# A nanobody against the DUF2007 domain-containing protein from Thermotogaceae

Target sequence: MWKILFEQIDFTTANLIKALLEDNGVEVVIKSAKEFDPVIFGQGGMVQILVKEEDFEKAQQLLKEAQADEQNSSL

Starting nanobody, numbered sequentially along the chain: QVQLVESGGGLVQAGDSLRLSCAASGRTSSILTMGWFRQAPGKERERVASIFSIGGVTDYADSVKGRFTISRDNAKRTLYLQMNTLKPEDTAVYYCAANSDDGAAYWGQGTQVTVSS

The two are predicted to dock like this:
Amino acid sequence: MWKILFEQIDFTTANLIKALLEDNGVEVVIKSAKEFDPVIFGQGGMVQILVKEEDFEKAQQLLKEAQADEQNSSL
Amino acid sequence: QVQLVESGGGLVQAGDSLRLSCAASGRTSSILTMGWFRQAPGKERERVASIFSIGGVTDYADSVKGRFTISRDNAKRTLYLQMNTLKPEDTAVYYCAANSDDGAAYWGQGTQVTVSS
Repeated sequence: MWKILFEQIDFTTANLIKALLEDNGVEVVIKSAKEFDPVIFGQGGMVQILVKEEDFEKAQQLLKEAQADEQNSSL
Repeated sequence: QVQLVESGGGLVQAGDSLRLSCAASGRTSSILTMGWFRQAPGKERERVASIFSIGGVTDYADSVKGRFTISRDNAKRTLYLQMNTLKPEDTAVYYCAANSDDGAAYWGQGTQVTVSS
């Protein structure tokens, strides 16, 4: 079962998150916030990110750890 | 949990510069990404610029590359948009947006930017 990790997020950022999660073994689906979006950049640019239910907590933890690592390394 | 308030909009002439600010309050340490969006009358909202906290990656719409600069001051919990060489086509309501690491999205109320020729 697919679970919404991000309901509304910028498409460019969503692809960065997808790459990070997939590098760590989490399957990611990106869907348009509308049923279809003929011009992603011209339709508000917002998408949904979905992960499998069993990966939901892992995905959140990976993002929190990556963010924490950035804060510690940006002296 | 996060509140966003834009400021710095106004009426300017073509060729002028303007800097927008977005003050974040609440659980700002959880903010994973921030960005600027705009909506002109009769048009759909479009992304202007974004910044992702992981790696500090920025991205810009083609229409503003080279003219606009997004930046973030973590100490002040403020997002900026420096807009140079403004054009009448940049006229819009500008919105600040953020996503928390738990997936929640937050939007400001918007600030009007009007560029006359």

All structures and binding effects described here were predicted by computation, and none was measured.

## CDR3 and the target helix around Gln60

Variant 1, Asp101Trp/Asp102Tyr in CDR3, was expected to enhance affinity over the starting design and became the incumbent. Asp101 had rested against target Lys64 alone, whereas Trp101 lay across Gln60, Leu63 and Lys64. Asp102 had grazed target Leu5 and Gln60, and Tyr102 made a backbone hydrogen bond to Gln60. Binder Leu32 also reached target Ile17. An indole plausibly suited the leucine and the aliphatic stems of its neighbours, although neither substitution was tested separately.

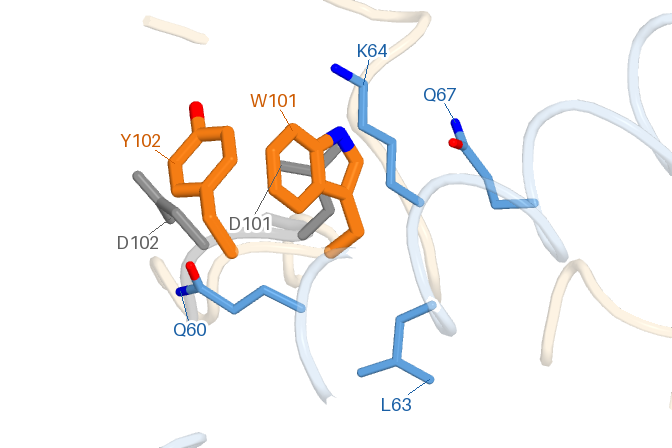
Asp101Trp/Asp102Tyr beside target Gln60, Leu63, Lys64 and Gln67, with old side chains in gray, new ones in orange and target residues in blue. In every panel, a dashed line is a polar contact in that particular model; the text follows the consensus of the predictions, so the two can differ.

Variant 2, Val57Ala/Tyr102Asp, was expected to reduce affinity and was set aside. In CDR2, Val57 had packed against target Leu16, which the shorter alanine hardly reached. Asp102 kept the backbone hydrogen bond to target Gln60. Binder Ser50 gained a hydrogen bond to target Asp10, while binder Trp107 lost its bond to target Gln8. Poorer cover of Leu16 or the restored negative charge could have been responsible.

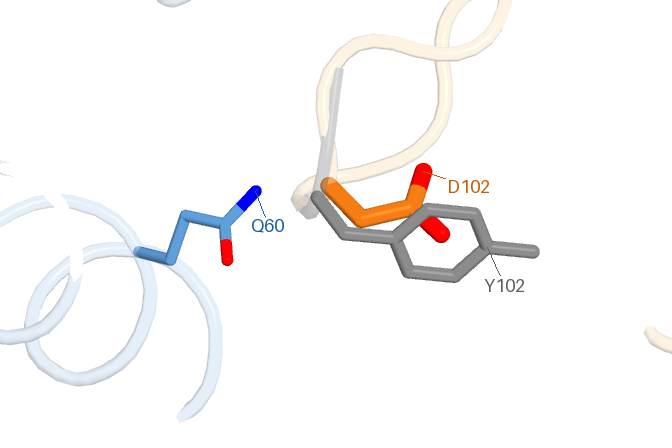
Tyr102Asp beside target Gln60.

For variant 3, Tyr102Thr/Gly103Ile, the expectation was a large reduction in affinity. In the incumbent, Tyr102 bonded through the backbone to target Gln60, and Gly103 skimmed the target strand at Leu5 and Phe6. The variant could not be placed reliably on the target, so its contacts were unknown. Adjacent β-branched residues may have restricted a loop that needed the flexibility or small size of glycine.

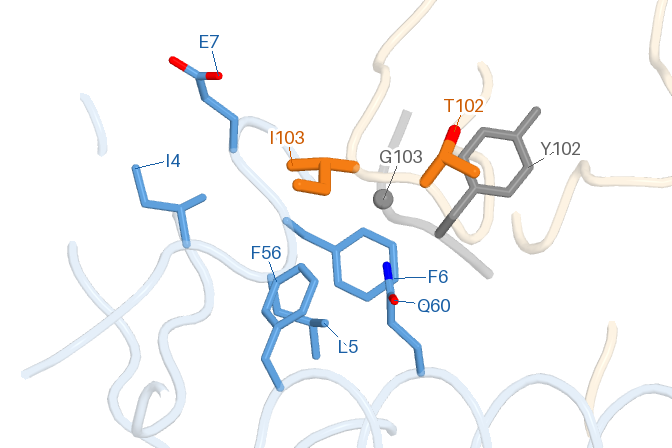
Tyr102Thr/Gly103Ile with target Ile4, Leu5, Phe6, Glu7, Phe56 and Gln60.

## The CDR loops and the target's hydrophobic face

Ile31Phe in CDR1, variant 4, was expected to reduce affinity. Ile31 had made a backbone hydrogen bond to target Gln67, but Phe31 only brushed that residue. Because the bond involved the main chain, the larger side chain probably acted indirectly, by shifting the loop.

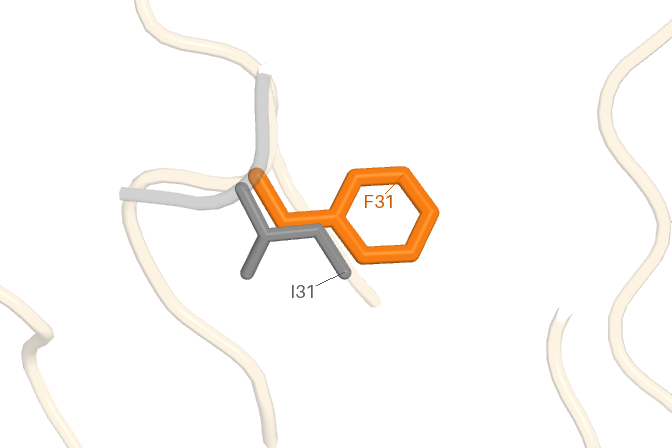
Ile31Phe, with no target residue near enough to be drawn.

Variant 5 carried Phe52Leu in CDR2 and was also expected to reduce affinity. Phe52 had spanned Thr13, Leu16 and Ile17 on a target helix. Leu52 retained only Leu16, and nearby binder Ile54 lost its contact with target Leu20. Hydrophobicity alone seemed insufficient here, since leucine lacks the reach and broad face of the ring.

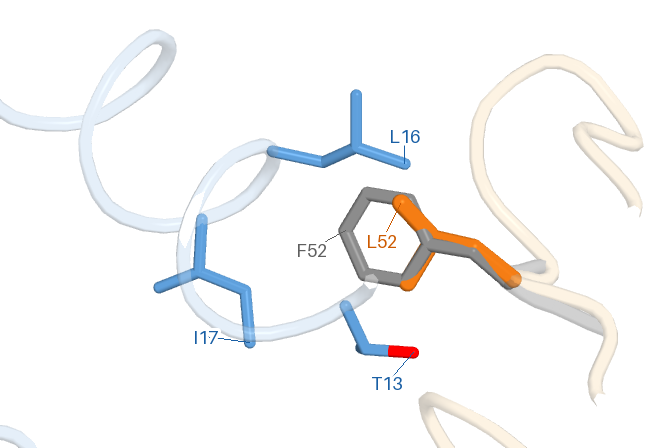
Phe52Leu against target Thr13, Leu16 and Ile17.

Leu32Gly/Gly103Asn, variant 6, was expected to reduce affinity sharply. Leu32 in CDR1 had sat among target Phe6, Ile17, Leu63 and Gln67, where a strand and two helices meet, while Gly103 lay lightly against the strand. No dependable complex emerged. Removing the leucine side chain would be likely to leave a central cavity, though replacing Gly103 could also have contributed.

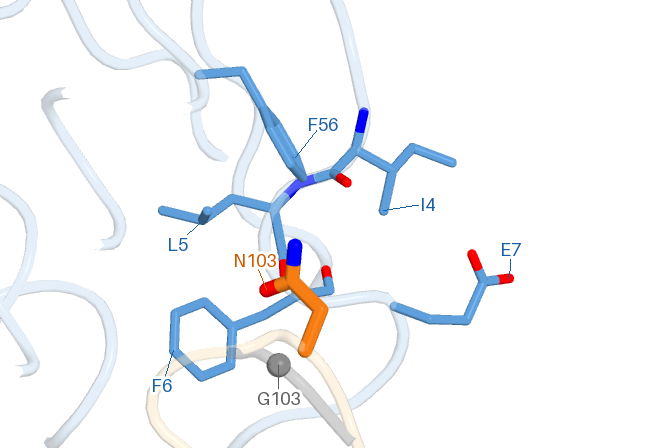
Gly103Asn, laid onto the earlier design's pose, with target Ile4, Leu5, Phe6, Glu7 and Phe56.

Variant 7 combined Leu32Tyr/Asp59Gly and was expected to reduce affinity greatly. Its position on the target was uncertain. Tyrosine may have been too long and polar for the hydrophobic site that Leu32 had filled. Glycine also removed the CDR2 side chain that had touched and hydrogen-bonded to target Thr12, and the two effects could not be separated.

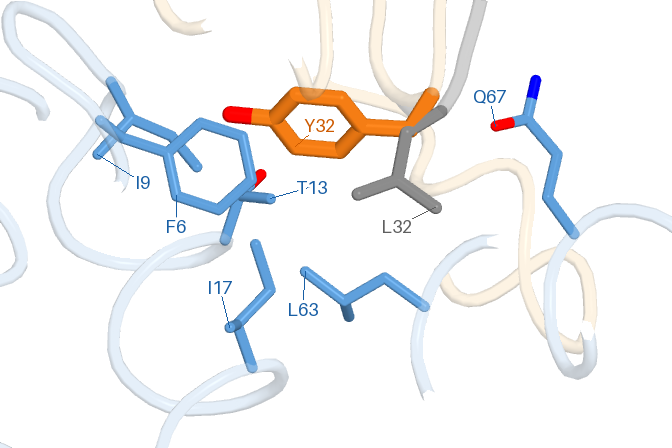
Leu32Tyr among target Phe6, Ile9, Thr13, Ile17, Leu63 and Gln67.

With Ser30Thr/Phe52Leu, variant 8, reduced affinity was expected. Binder residue 30 in CDR1 only grazed target Gln67, whether serine or threonine. Leu52 again kept target Leu16 while giving up Thr13 and Ile17. The resemblance to variant 5 suggested that the missing ring was enough to explain the result.

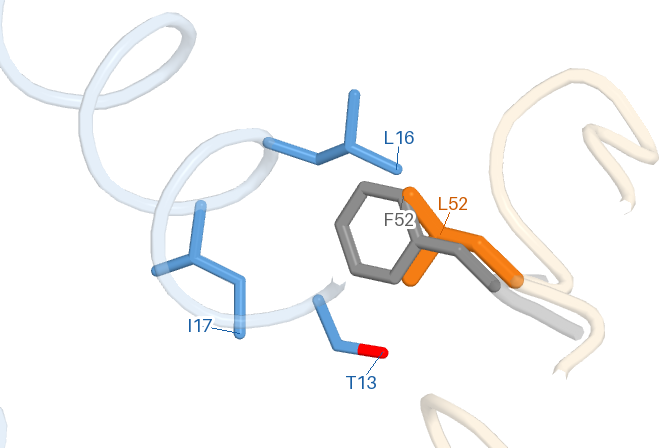
Phe52Leu with target Thr13, Leu16 and Ile17.

Variant 9, Leu32Ile/Gly103Leu, was expected to reduce affinity by a wide margin. It gave no trustworthy binding geometry. Isoleucine branches closer to the backbone than leucine and may have fitted poorly among target Phe6, Ile17, Leu63 and Gln67. However, variants 3 and 6 had also replaced Gly103 and fared similarly, so crowding near the target strand was at least as plausible.

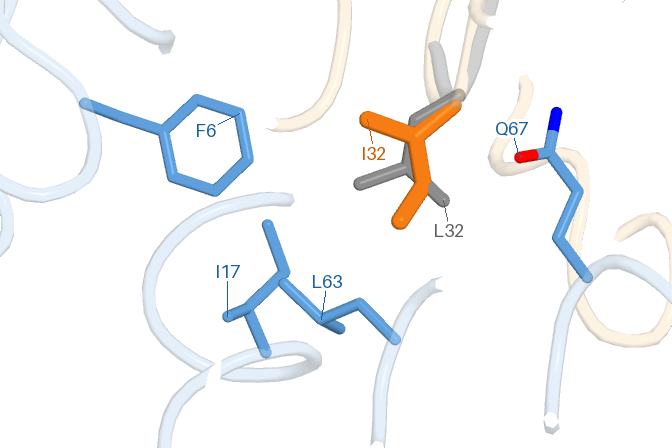
Leu32Ile among target Phe6, Ile17, Leu63 and Gln67.

Phe52Gln/Tyr102Leu, variant 10, was expected to reduce affinity steeply. With no reliable placement, the fate of the old contacts at target Thr13, Leu16, Ile17 and Gln60 could not be read. A polar amide at binder position 52 was probably a poor partner for the largely nonpolar helix face, but the CDR3 substitution may have mattered too.

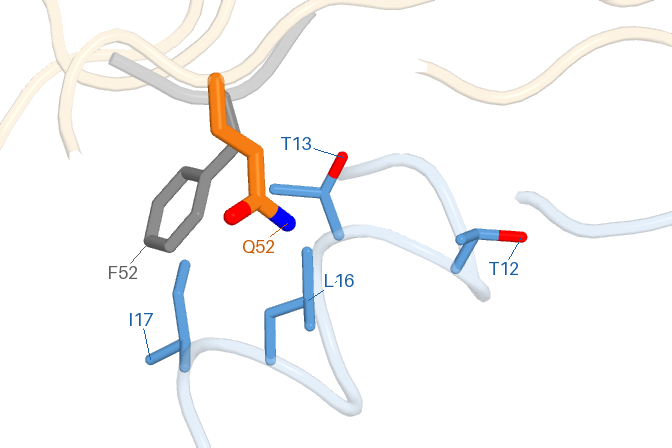
Phe52Gln, laid onto the earlier design's pose, with target Thr12, Thr13, Leu16 and Ile17.

In variant 11, Phe52Leu/Tyr102Asn was expected to reduce affinity greatly. The binder no longer settled convincingly on the target. Phe52Leu alone had carried a smaller penalty and preserved the complex, which implicated Tyr102Asn, at least in this combination. The backbone hydrogen bond from Tyr102 to target Gln60 did not explain why that side chain mattered.

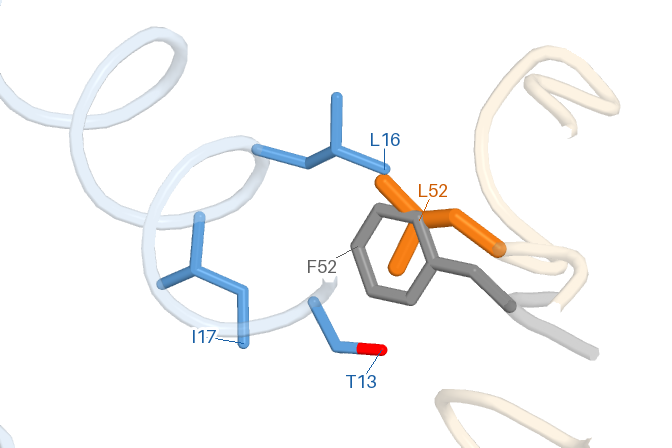
Phe52Leu beside target Thr13, Leu16 and Ile17.

Variant 12, Thr28Tyr/Phe52Leu, was expected to reduce affinity. Thr28 in CDR1 had just reached target Gln71, and Tyr28 found no lasting partner. As in variant 5, Leu52 held only target Leu16 and binder Ile54 lost target Leu20. An aromatic ring at the rim evidently did not make up for one removed from the centre.

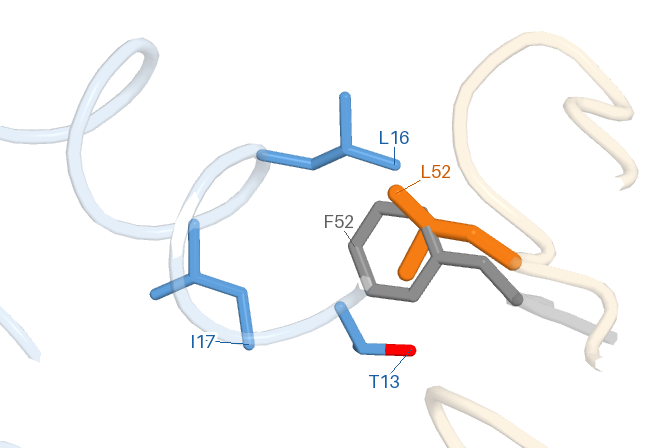
Phe52Leu facing target Thr13, Leu16 and Ile17.

## CDR1 and CDR2 near target Leu20 and Gln67

Ser29Asn/Ile54Trp, variant 13, was expected to reduce affinity. Asn29 preserved the backbone hydrogen bond to target Gln67. Ile54 had contacted target Leu20, Ala66 and Glu70, whereas Trp54 covered Leu16, Ile17, Leu20 and Ala66. Target Glu70 gained packing from binder Ser53 and a salt bridge with binder Arg72. Against these gains, binder Phe52 lost target Ile17 and binder Trp107 lost its hydrogen bond to target Gln8. The indole may have competed with Phe52 for the same surface, so that added contacts did not mean a better fit.

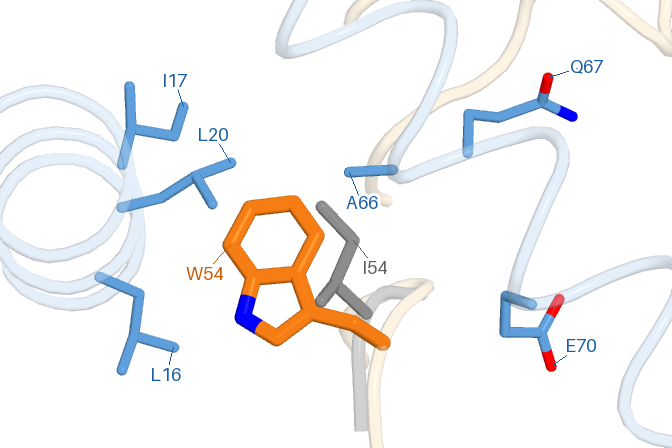
Ile54Trp with target Leu16, Ile17, Leu20, Ala66, Gln67 and Glu70.

For variant 14, Ser29Leu/Ser100Tyr, a large reduction in affinity was expected. Ser29 had made a backbone hydrogen bond to target Gln67, and Ser100 in CDR3 had lightly touched target Phe6. The variant had no well-defined bound arrangement. Bulky replacements for these small residues may have distorted either loop, but the contacts offered no firm explanation.

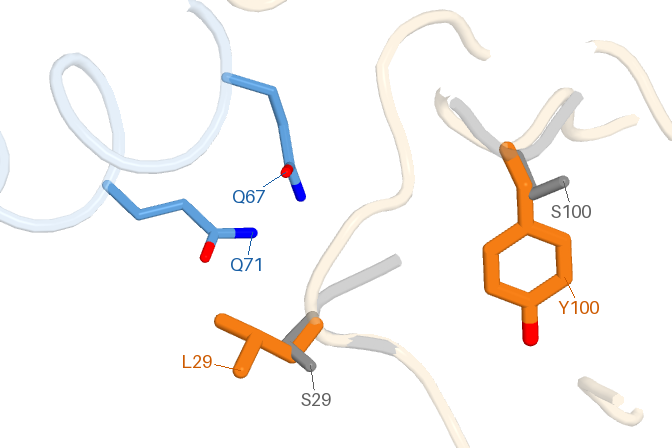
Ser29Leu/Ser100Tyr, laid onto the earlier design's pose, with target Gln67 and Gln71.

Variant 15, Ile54Pro, was expected to enhance affinity and replaced variant 1 as the incumbent, keeping Trp101 and Tyr102. Pro54 stayed against target Leu20 and Ala66 but no longer packed against Glu70, while binder Trp101 extended to target Gln67. Proline restricts the backbone and presents a compact nonpolar ring. It may have steadied CDR2 without intruding on Phe52 as tryptophan appeared to do.

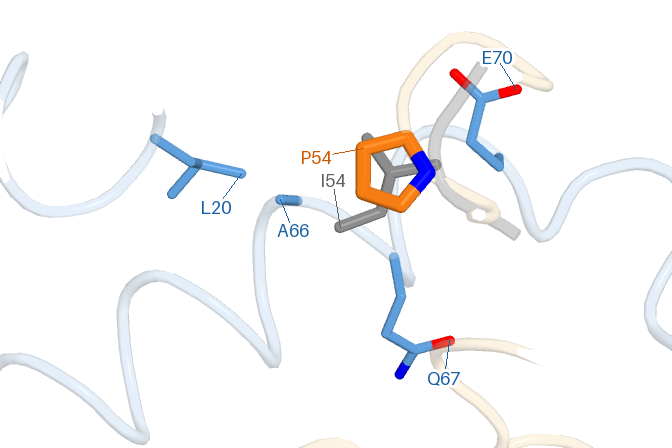
Ile54Pro beside target Leu20, Ala66, Gln67 and Glu70.

## The target loop at Gln8 and the C-terminal helix

Val57Phe/Asn99Leu, variant 16, was expected to reduce affinity sharply. Phe57 contacted target Leu16 just as valine had. In CDR3, Leu99 kept the packing against target Phe6 and Ile9 but could not reproduce the hydrogen bond from Asn99 to the Gln8 backbone. Binder Trp107 also lost its bond to Gln8, and binder Leu32 and Phe37 parted from target Gln67 and Met46, respectively. The asparagine may have held the wider interface in register, although Val57Phe was not ruled out.

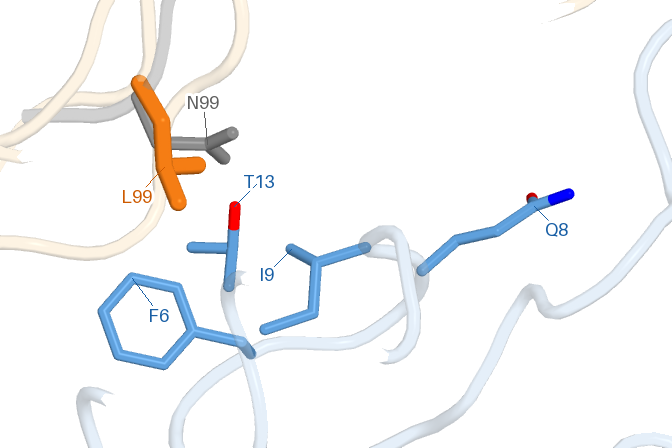
Asn99Leu with target Phe6, Gln8, Ile9 and Thr13.

Variant 17, Met34Trp/Trp101Asp, was expected to reduce affinity. Met34 in CDR1 had touched the target's terminal Leu75, whereas Trp34 made no persistent contact. Asp101 still met target Leu63 and Lys64 and hydrogen-bonded to Gln67, but lost the indole's packing against Gln60 and Gln67. The hydrogen bond from binder Asp59 to target Thr12 also disappeared. This was consistent with a preference for a broad ring at position 101, without isolating it.

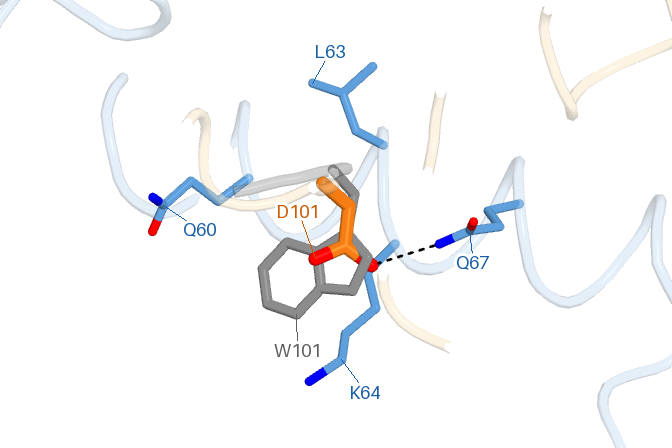
Trp101Asp beside target Gln60, Leu63, Lys64 and Gln67.

Ser53Tyr/Ala105Leu, variant 18, was expected to enhance affinity, and both substitutions passed into the incumbent. In CDR2, Tyr53 only brushed target Gln67 and Glu70, as serine had, and added a light touch on Gln71. In CDR3, Leu105 packed against target Gln8, which alanine had scarcely reached. Binder Trp107 lost both its packing and its hydrogen bond there, and binder Tyr102 lost its backbone bond to target Gln60. Leucine may have covered Gln8 well enough to offset these losses, but the credit belonged to the pair.

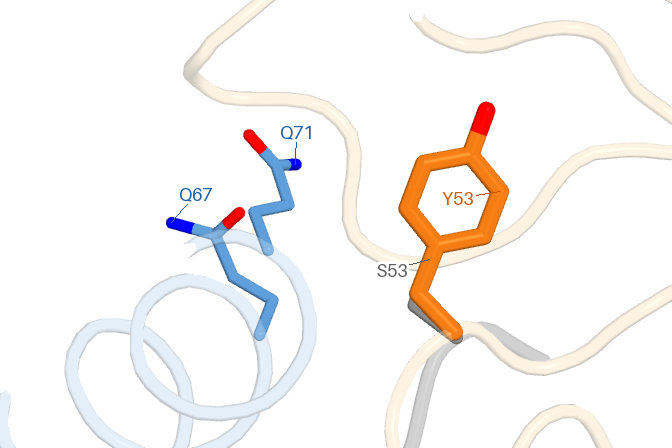
Ser53Tyr near target Gln67 and Gln71.

Variant 19, Tyr102Arg, was expected to reduce affinity greatly. Tyr102 had only grazed target Leu5 and Gln60 in the incumbent, yet arginine left no credible placement, so the contacts did not explain the result. Positive charge near target Lys64 or a change in CDR3 shape were possible causes. A ring was not strictly required, since designs with Asp102 had formed defined complexes.

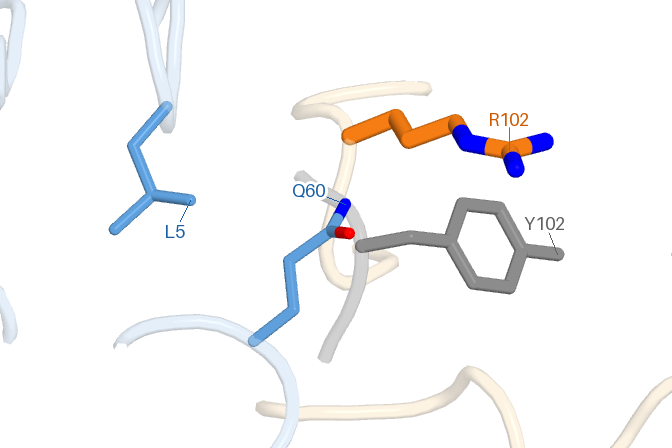
Tyr102Arg beside target Leu5 and Gln60.

## The interface as a whole

The best design was variant 18, which carried Ser53Tyr/Ile54Pro/Asp101Trp/Asp102Tyr/Ala105Leu and was expected to enhance affinity greatly over the start. Its interface was predicted with confidence.

Final sequence: QVQLVESGGGLVQAGDSLRLSCAASGRTSSILTMGWFRQAPGKERERVASIFYPGGVTDYADSVKGRFTISRDNAKRTLYLQMNTLKPEDTAVYYCAANSWYGALYWGQGTQVTVSS

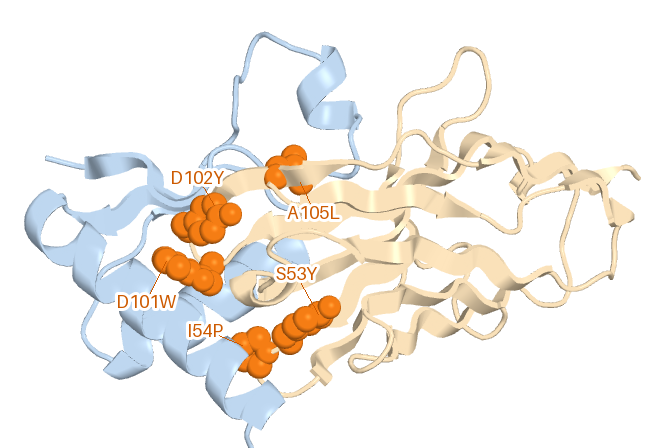
The whole final complex, with the target in pale blue, the binder in pale orange and side chains that differ from the start as orange spheres.

The predictions favored a closely fitted hydrophobic centre. Binder Leu32 sat among target Phe6, Ile17, Leu63 and Gln67, and aromatic Phe52 covered target Thr13, Leu16, Ile17 and Leu20, with binder Val57 alongside. Around this centre, the preferred design had compact Pro54 against target Leu20, Ala66 and Gln67, broad Trp101 along the target helix from Gln60 to Gln67, and aliphatic Leu105 on target Gln8. Of these additions, only the proline was tested alone. Tyrosines at binder positions 53 and 102 accompanied the gains despite little direct contact.

The favored design also kept hydrogen bonds from binder Asn99 to the target Gln8 backbone and from binder Asp59 to target Thr12. Binder Ser29 and Gly55 made backbone bonds to target Gln67 and Glu70, respectively. Framework residues Phe37, Glu44, Arg45, Arg47 and Trp107 rested on the target loops at Asp10, Gly42, Gln43 and Met46.

The predictions directly disfavored phenylalanine at binder position 31, leucine at 52 and arginine at 102. Paired substitutions argued, less specifically, against replacing Leu32, Asn99 or Gly103, placing tryptophan at 54, or enlarging Ser29 and Ser100 together. Overall, predicted affinity rose when the central packing and the Asn99 hydrogen bond were preserved and well-fitting nonpolar surface was placed around them.